The target was an Hpt domain-containing protein from Treponema, or possibly one domain of it. The binding site spanned several helices and their adjoining loops, mixing hydrophobic patches with polar and charged side chains.

Target sequence: MDIDDILRQFHCENSEMTKQRFLNDFSFYISALKTMLKDDAWKSLGDSLEKKQTENAFELAHSLKGSAANCGLTPLYVLLEKITALLRKKEDGEELLLLYENLMEKKQELESLL

The binder was a 122-residue nanobody, which began as: QVQLQESGGGLVQPGGSLRLSCSASGSISDALSVGWYRQALGKQRELVANIFYNGLIKYIDSVKGRFTISRDNAKNMVYLQMNSLKPEDTAVYFCNADLPTGSTDLREEQYWGQGTQVTVSS

This is the structural model for those sequences.
């Protein structure tokens, strides 16, 4: 199993640039994935959305979006981009909670590949 | 667009030290990676060190323990402290940033500086 297998199974785009960024170093890439997945921000984002703390939620989602982008994780990035866009407009409705639920489902899907 | 400018290169004797700096004309806090590459005469450009978005760092084996990469996002700066320099480290050193384009799809673009010469010679 290599970086390309994970990215393909998780339906990621631009996999060549991600592989180049990590020098095709699978063990280092897995370390980066595990660091991202263990981030407390995943849970904290959900808590902030429930409490309608839109500024704190924005900071958390923006950080997670960068981490997902770094690892080339298109399905997570797209959902986090939608979440950050709504939070930038200071929205706090049901759409954000639905996007968060989808995000966490995709996170669990990625975890199952490891 | 971001413009990168290196400084701190020069001539140094074996065993010496240099500190390279890279100034970015805009924010690099969202960069997927920032780092240093080098190109010796007649050779291909190679990675020296990268800092990834989450703070993970990658060095090539030949510089581990001798070089230290760091960044200051508030100042849009990237640094490379080079200790125990060897003639084999002689090269043009390039600052690099890999930045997302800000689209709804995951896309990125690489930016490069002009390079700074490091020469390690007696």
């Amino acid at each position: 199993m290599d970086i390309d297998d994970i990215l393909r199974q998780f339906h990621c785009e631009n996999s060549e640039m991600t592989k180049q960024r990590f020098l095709n170093d699978f063990s280092f890439y897995i370390s980066a994935l595990k660091t991202m997945l263990k981030d407390d921000a995943w849970k904290s984002l959900g808590d902030s959305l429930e409490k309608k703390q839109t500024e704190n939620a924005f900071e958390l989602a923006h950080s997670l979006k960068g981490s997902a982008a770094n690892c080339g994780l298109t399905p997570l990035y797209v959902l986090l981009e939608k979440i950050t866009a709504l939070l930038r407009k200071k929205e706090d409705g049901e759409e954000l909670l639905l996007l968060y639920e989808n995000l966490m489902e995709k996170k669990q899907e990625l975890e199952s590949l490891l | 667009q971001v413009q990168l400018q290196e400084s701190g290169g020069g001539l140094v004797q074996p065993g010496g030290s240099l500190r390279l700096s890279c100034s970015a004309s805009g924010s690099i806090s969202d960069a997927l990676s920032v780092g240093w590459y080098r190109q010796a005469l007649g050779k291909q450009r190679e990675l020296v060190a990268n800092i990834f978005y989450n703070g993970l760092i990658k060095y090539i084996d030949s510089v581990k323990g001798r070089f230290t990469i760091s960044r200051d996002n508030a100042k849009n700066m990237v640094y490379l402290q080079m200790n125990s320099l060897k003639p084999e480290d002689t090269a043009v050193y390039f600052c690099n940033a890999d930045l997302p384009t800000g689209s709804t799809d995951l896309r990125e673009e690489q930016y490069w500086g002009q390079g700074t010469q490091v020469t390690v010679s007696s």

Residues are numbered sequentially along each chain, without an antibody numbering scheme. All structures and binding effects described here were computed, and would need experiments to confirm them. Each design was made from, and compared with, the best one so far, called the parent.

The first design was Tyr53→Leu + Glu108→Gln. Tyr53, in the binder's CDR2 loop, lay against the target's Gly66, Ser67 and Asn70, while Glu108 in CDR3 touched target Met17 and formed a salt bridge with Arg21. The pair was predicted to be very damaging. No reliable binding pose emerged. Losing either the flat ring or the negative charge could have been responsible.

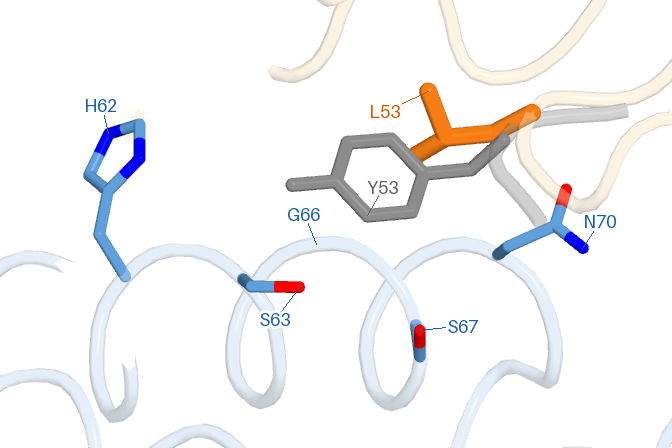
Tyr53→Leu near target Gly66, Ser67 and Asn70, with the old side chain in gray, the new one in orange and target residues in blue. Here and below, any dashes link polar atoms that lie close in one sampled model; a bond that most other predictions lack is treated as absent in the text.

Phe52→Pro changed a CDR2 residue nestled among the target's Arg21, Phe22, Phe28 and Asn70. This design was predicted to bind far worse, and its position on the target was uncertain. Proline probably could not fill the space left by the aromatic ring, and its constrained backbone may also have distorted the loop.

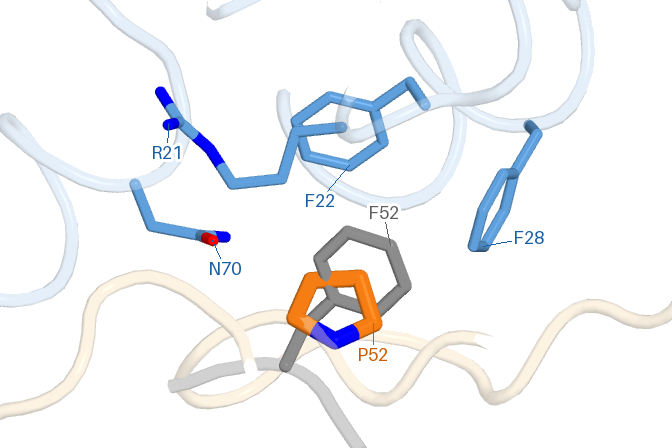
Phe52→Pro with target Arg21, Phe22, Phe28 and Asn70.

Tyr53→Phe + Leu106→Ile removed the hydroxyl from the ring beside target Gly66 and reshaped a CDR3 side chain. Leu106 had rested on the target's Ala69, Gly72 and Tyr77, with a backbone hydrogen bond to Asn14. The prediction was for much worse binding. Yet both residues kept their contacts, and Ile106 added target Leu73. The binder's Asp105 now sat near target Glu13, so repulsion between the two acids may have contributed.

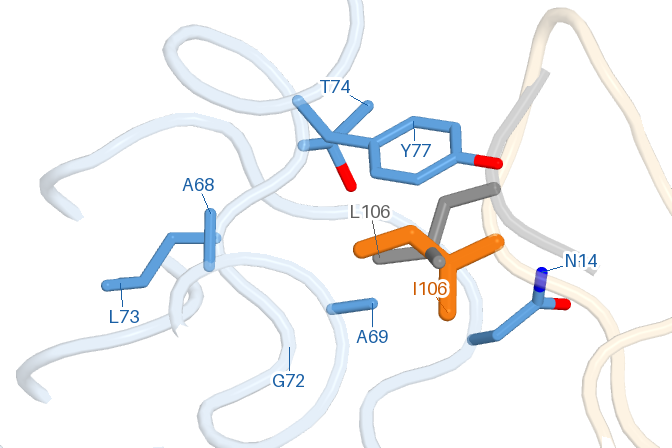
Leu106→Ile among target Asn14, Ala69, Gly72, Leu73 and Tyr77.

Next came Asn54→Asp + Glu109→Tyr. Asn54 in CDR2 was hydrogen-bonded to target Ser67, whereas Glu109 in CDR3 had no steady partner on the target. Together the swaps were predicted to be highly damaging. The complex could not be modelled with confidence. Aspartate lacks asparagine's hydrogen-bond donor and is costly to bury, which offered one possible reason, though the swap at 109 could also have mattered.

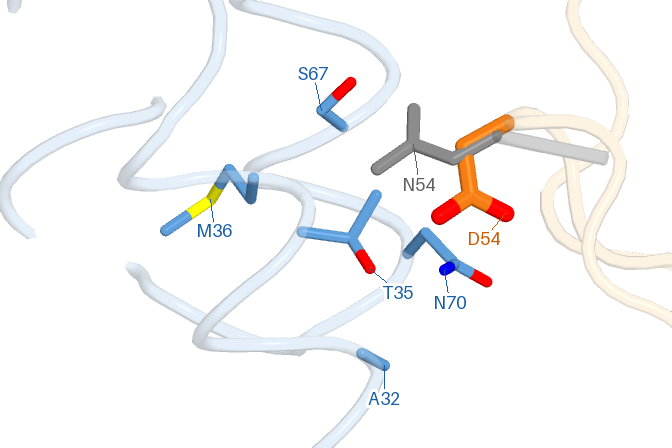
Asn54→Asp, overlaid on the parent's pose, near target Ala32, Ser67 and Asn70.

Ser103→Ala trimmed a CDR3 residue whose backbone was hydrogen-bonded to target Tyr77. The swap was predicted to be tolerated, with no real gain, so the parent stayed. Alanine kept the bond, as expected of an interaction that needs no side chain. The binder's Leu106 lost its backbone bond to target Asn14 at little apparent cost.

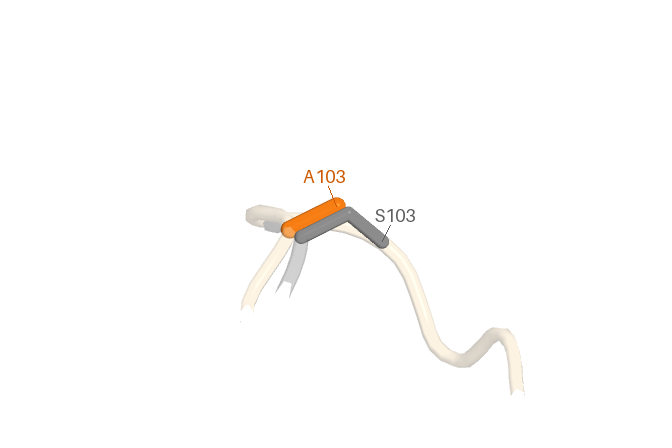
Ser103→Ala, with no target residue close enough to show.

Its neighbor was changed by Thr104→His, where the threonine only grazed the target's Tyr77, Val78 and Glu81. Predicted binding stayed about the same, and the swap was not kept. Histidine brushed the same residues just as lightly, suggesting a rim position with room to spare.

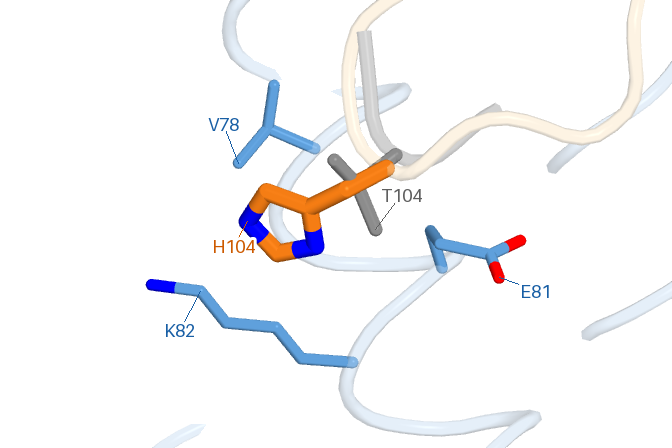
Thr104→His near target Val78, Glu81 and Lys82.

Asn54→Arg + Leu106→Phe enlarged both the hydrogen-bond partner of target Ser67 and the leucine lying on target Ala69, Gly72 and Tyr77. This combination was predicted to bind far worse. With no dependable pose to inspect, crowding at either position was only a guess.

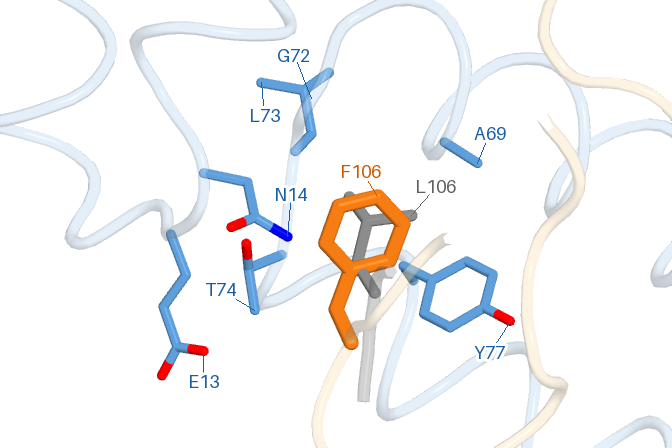
Leu106→Phe beside target Ala69, Gly72, Thr74 and Tyr77.

Leu106→Tyr + Glu108→Phe put two aromatic rings into CDR3, replacing the leucine beside target Tyr77 and the glutamate paired with target Arg21. The predicted damage was severe, and no convincing complex formed in the model. Phenylalanine cannot make a salt bridge, and tyrosine may have fitted the leucine's space poorly.

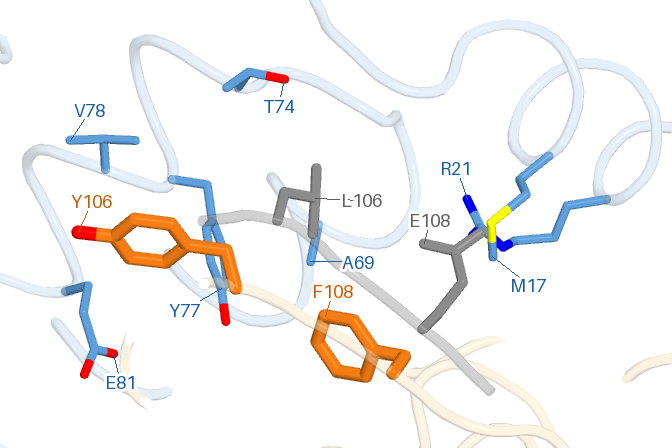
Leu106→Tyr + Glu108→Phe with target Met17, Arg21, Ala69 and Tyr77.

In Asp30→Val + Tyr53→Arg, the outgoing CDR1 aspartate had only skimmed target His62, while the tyrosine had covered target Gly66, Ser67 and Asn70. Binding was predicted to be much worse. The pose was unresolved, but a flexible, charged arginine may have been a poor substitute for a ring lying against a helix. The effect of losing the aspartate could not be separated out.

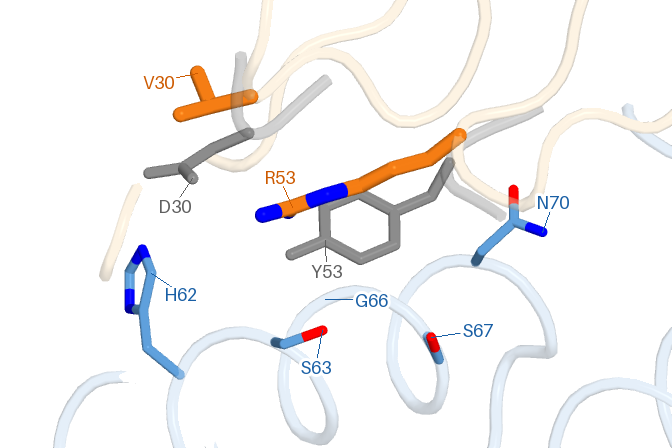
Asp30→Val + Tyr53→Arg near target His62, Gly66, Ser67 and Asn70.

Tyr53→Asp + Thr104→Ile exchanged that same ring over target Gly66 for a short acid, and made the light contact near target Val78 more hydrophobic. This too was predicted to be very damaging, with no trustworthy placement of the binder. Since position 104 had accepted histidine, the lost ring was the likelier cause, although isoleucine was not tested alone.

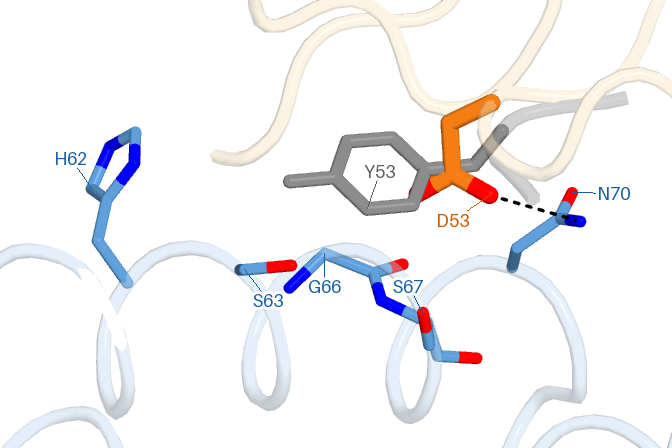
Tyr53→Asp beside target Ser63, Gly66, Ser67 and Asn70.

Asp98→Gln + Asp105→Thr removed two negative charges from CDR3. Asp98 had formed a salt bridge with target Arg21, and Asp105 had scarcely reached target Tyr77. The design was predicted to bind better and became the new parent. Gln98 hydrogen-bonded to the target's Arg21 and packed against both it and Met17, while Thr105 lightly met target Glu13, Tyr77 and Val78. Glutamine's longer reach may have repaid the lost salt bridge, and a neutral residue may have been more comfortable near Glu13, but neither swap could be credited alone.

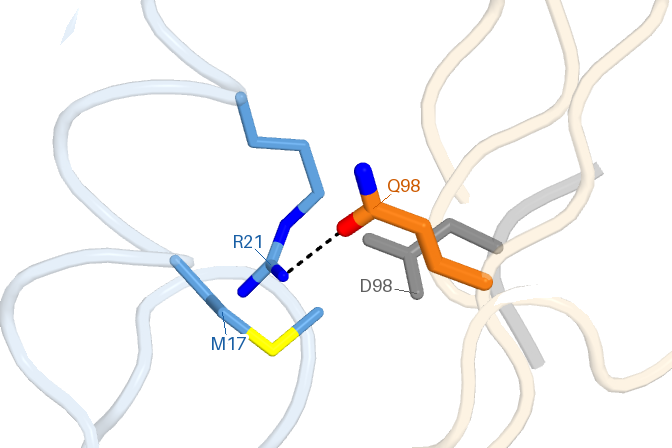
Asp98→Gln with target Met17 and Arg21.

On that background, Leu32→Ile moved the branch point of a CDR1 side chain touching the target's Arg21, Ala69 and Asn70. It was predicted to be advantageous and was carried forward. Isoleucine kept the same partners. Elsewhere, binder Pro100 gained contact with target Tyr77, while binder Ser33 and Tyr53 lost touch with target Arg21 and Ser67, respectively. The local contacts did not explain the gain, which may have come from the loops settling differently.

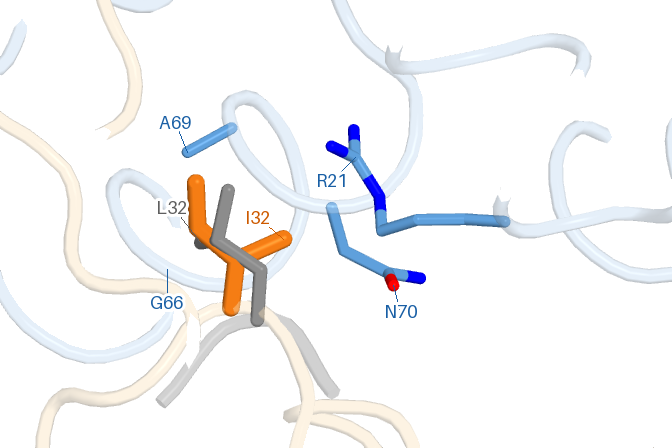
Leu32→Ile among target Arg21, Gly66, Ala69 and Asn70.

Tyr53→Arg + Gly102→Arg followed. In this parent, Tyr53 lay on target Ser63 and Gly66, and the backbone of Gly102 in CDR3 bonded to target Tyr77. The pair was predicted to bind worse. Arg53 stayed on Gly66 and found a hydrogen bond to target His62, but Arg102 made no lasting contact. Binder Phe52 also parted from target Phe28, and Pro100 from Tyr77. Replacing the flexible glycine may have loosened CDR3, perhaps compounding the loss of the ring.

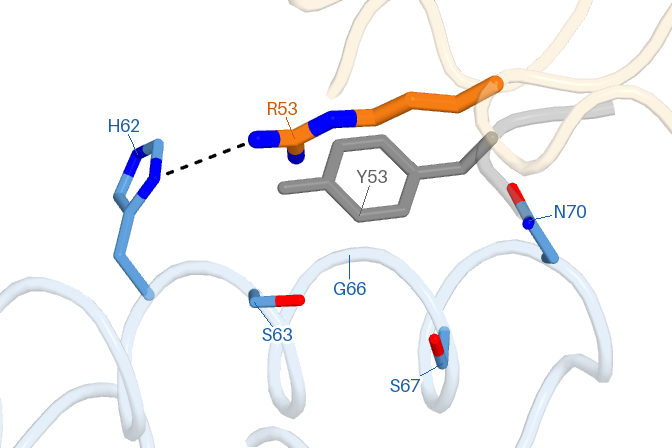
Tyr53→Arg near target His62, Ser63 and Gly66.

Asn50→Asp placed an acid at a CDR2 position in marginal contact with target Arg21. The swap was predicted to be damaging. Aspartate formed no salt bridge with the arginine, and packing was lost between binder Lys58 and target Asp25, binder Ile60 and target Leu23, and binder Gln98 and Arg21. A charge without a well-placed partner may have unsettled its surroundings.

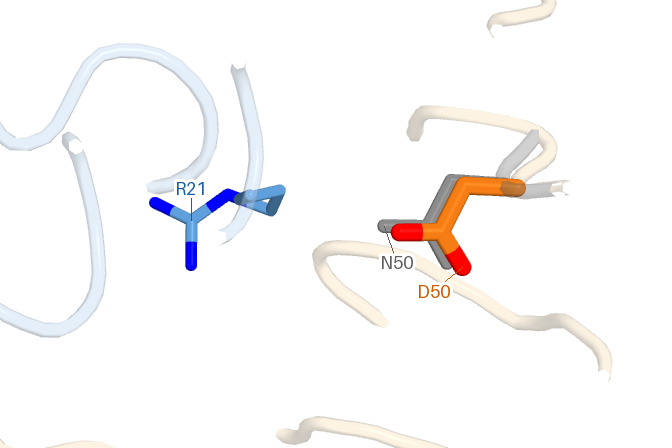
Asn50→Asp beside target Arg21.

Leu56→Val + Leu106→Arg altered two leucines, the first in CDR2 against target Phe28 and Ala32, the second against target Ala69, Gly72, Thr74 and Tyr77. Far worse binding was predicted. The shorter Val56 reached only Phe28. Arg106 touched target Thr74 and Val78 and made a backbone bond to Asn14, but gave up Ala69, Gly72 and Tyr77. Lost hydrophobic packing probably outweighed the new interactions, which included a hydrogen bond from binder Tyr37 to target Gln20.

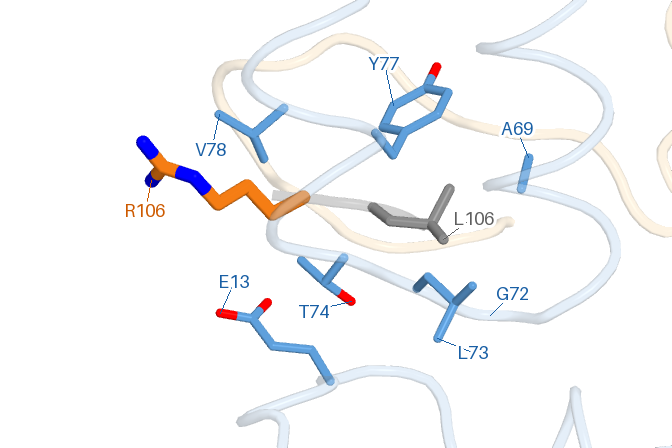
Leu106→Arg with target Ala69, Gly72, Thr74, Tyr77 and Val78.

Tyr53→Phe + Thr104→Gly took the hydroxyl off the ring on target Ser63 and Gly66 and removed a side chain that just brushed target Val78. The combination was predicted to be advantageous, and both swaps were kept. Phe53 retained those contacts, added target His62 and made a backbone hydrogen bond to Asn70, while Gly104 remained peripheral. Binder Gln98 and Glu108 gained packing on target Met17 and Asn14, respectively, although binder Ile32, Phe52 and Leu56 each lost some. Glycine may have let CDR3 relax. Because Tyr53→Phe had fared badly alongside Leu106→Ile, the accompanying swap or the changed parent probably made the difference.

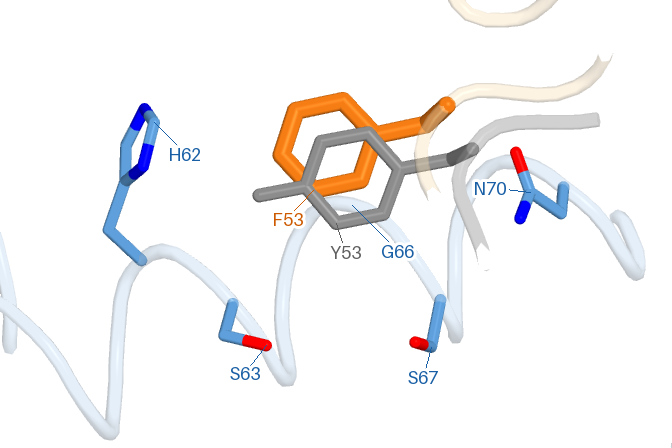
Tyr53→Phe beside target His62, Ser63, Gly66 and Asn70.

That design was the best overall, and was predicted to bind far better than the starting nanobody. It carried Leu32→Ile + Tyr53→Phe + Asp98→Gln + Thr104→Gly + Asp105→Thr, and its interface was modelled with confidence.

Final sequence: QVQLQESGGGLVQPGGSLRLSCSASGSISDAISVGWYRQALGKQRELVANIFFNGLIKYIDSVKGRFTISRDNAKNMVYLQMNSLKPEDTAVYFCNAQLPTGSGTLREEQYWGQGTQVTVSS

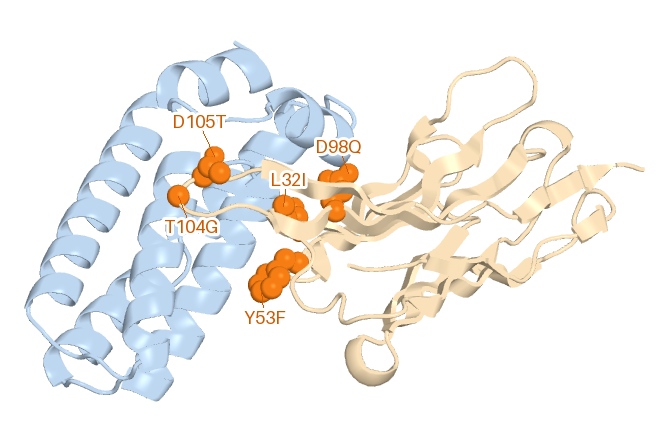
The final complex, with the target in pale blue, the binder in pale orange and side chains changed from the start as orange spheres.

Overall, the predictions favored a binder that surrounded target Arg21 with both packing and polar partners: isoleucine at 32, an aromatic ring at 52, a hydrogen-bonding glutamine at 98 and a salt-bridging glutamate at 108. They also favored an aromatic ring at 53 over target Gly66, and leucine at 106 on the patch formed by target Ala69, Gly72 and Tyr77. Around this core, binder Leu56 met target Phe28, Lys58 paired with target Asp25, and framework Leu47 and Ile60 covered target Leu23. A neutral threonine at 105 hydrogen-bonded to target Glu13, while binder positions 103 and 104 offered room for variation.

The clearest things to avoid were proline at 52 and an acid at 50, each predicted to be damaging alone. Every design that lost the ring at 53 or replaced Asn54, Leu106 or Glu108 was also predicted to bind worse, though those swaps always came paired with another. The predictions favored keeping those side-chain types in place and making modest changes of shape and charge around them.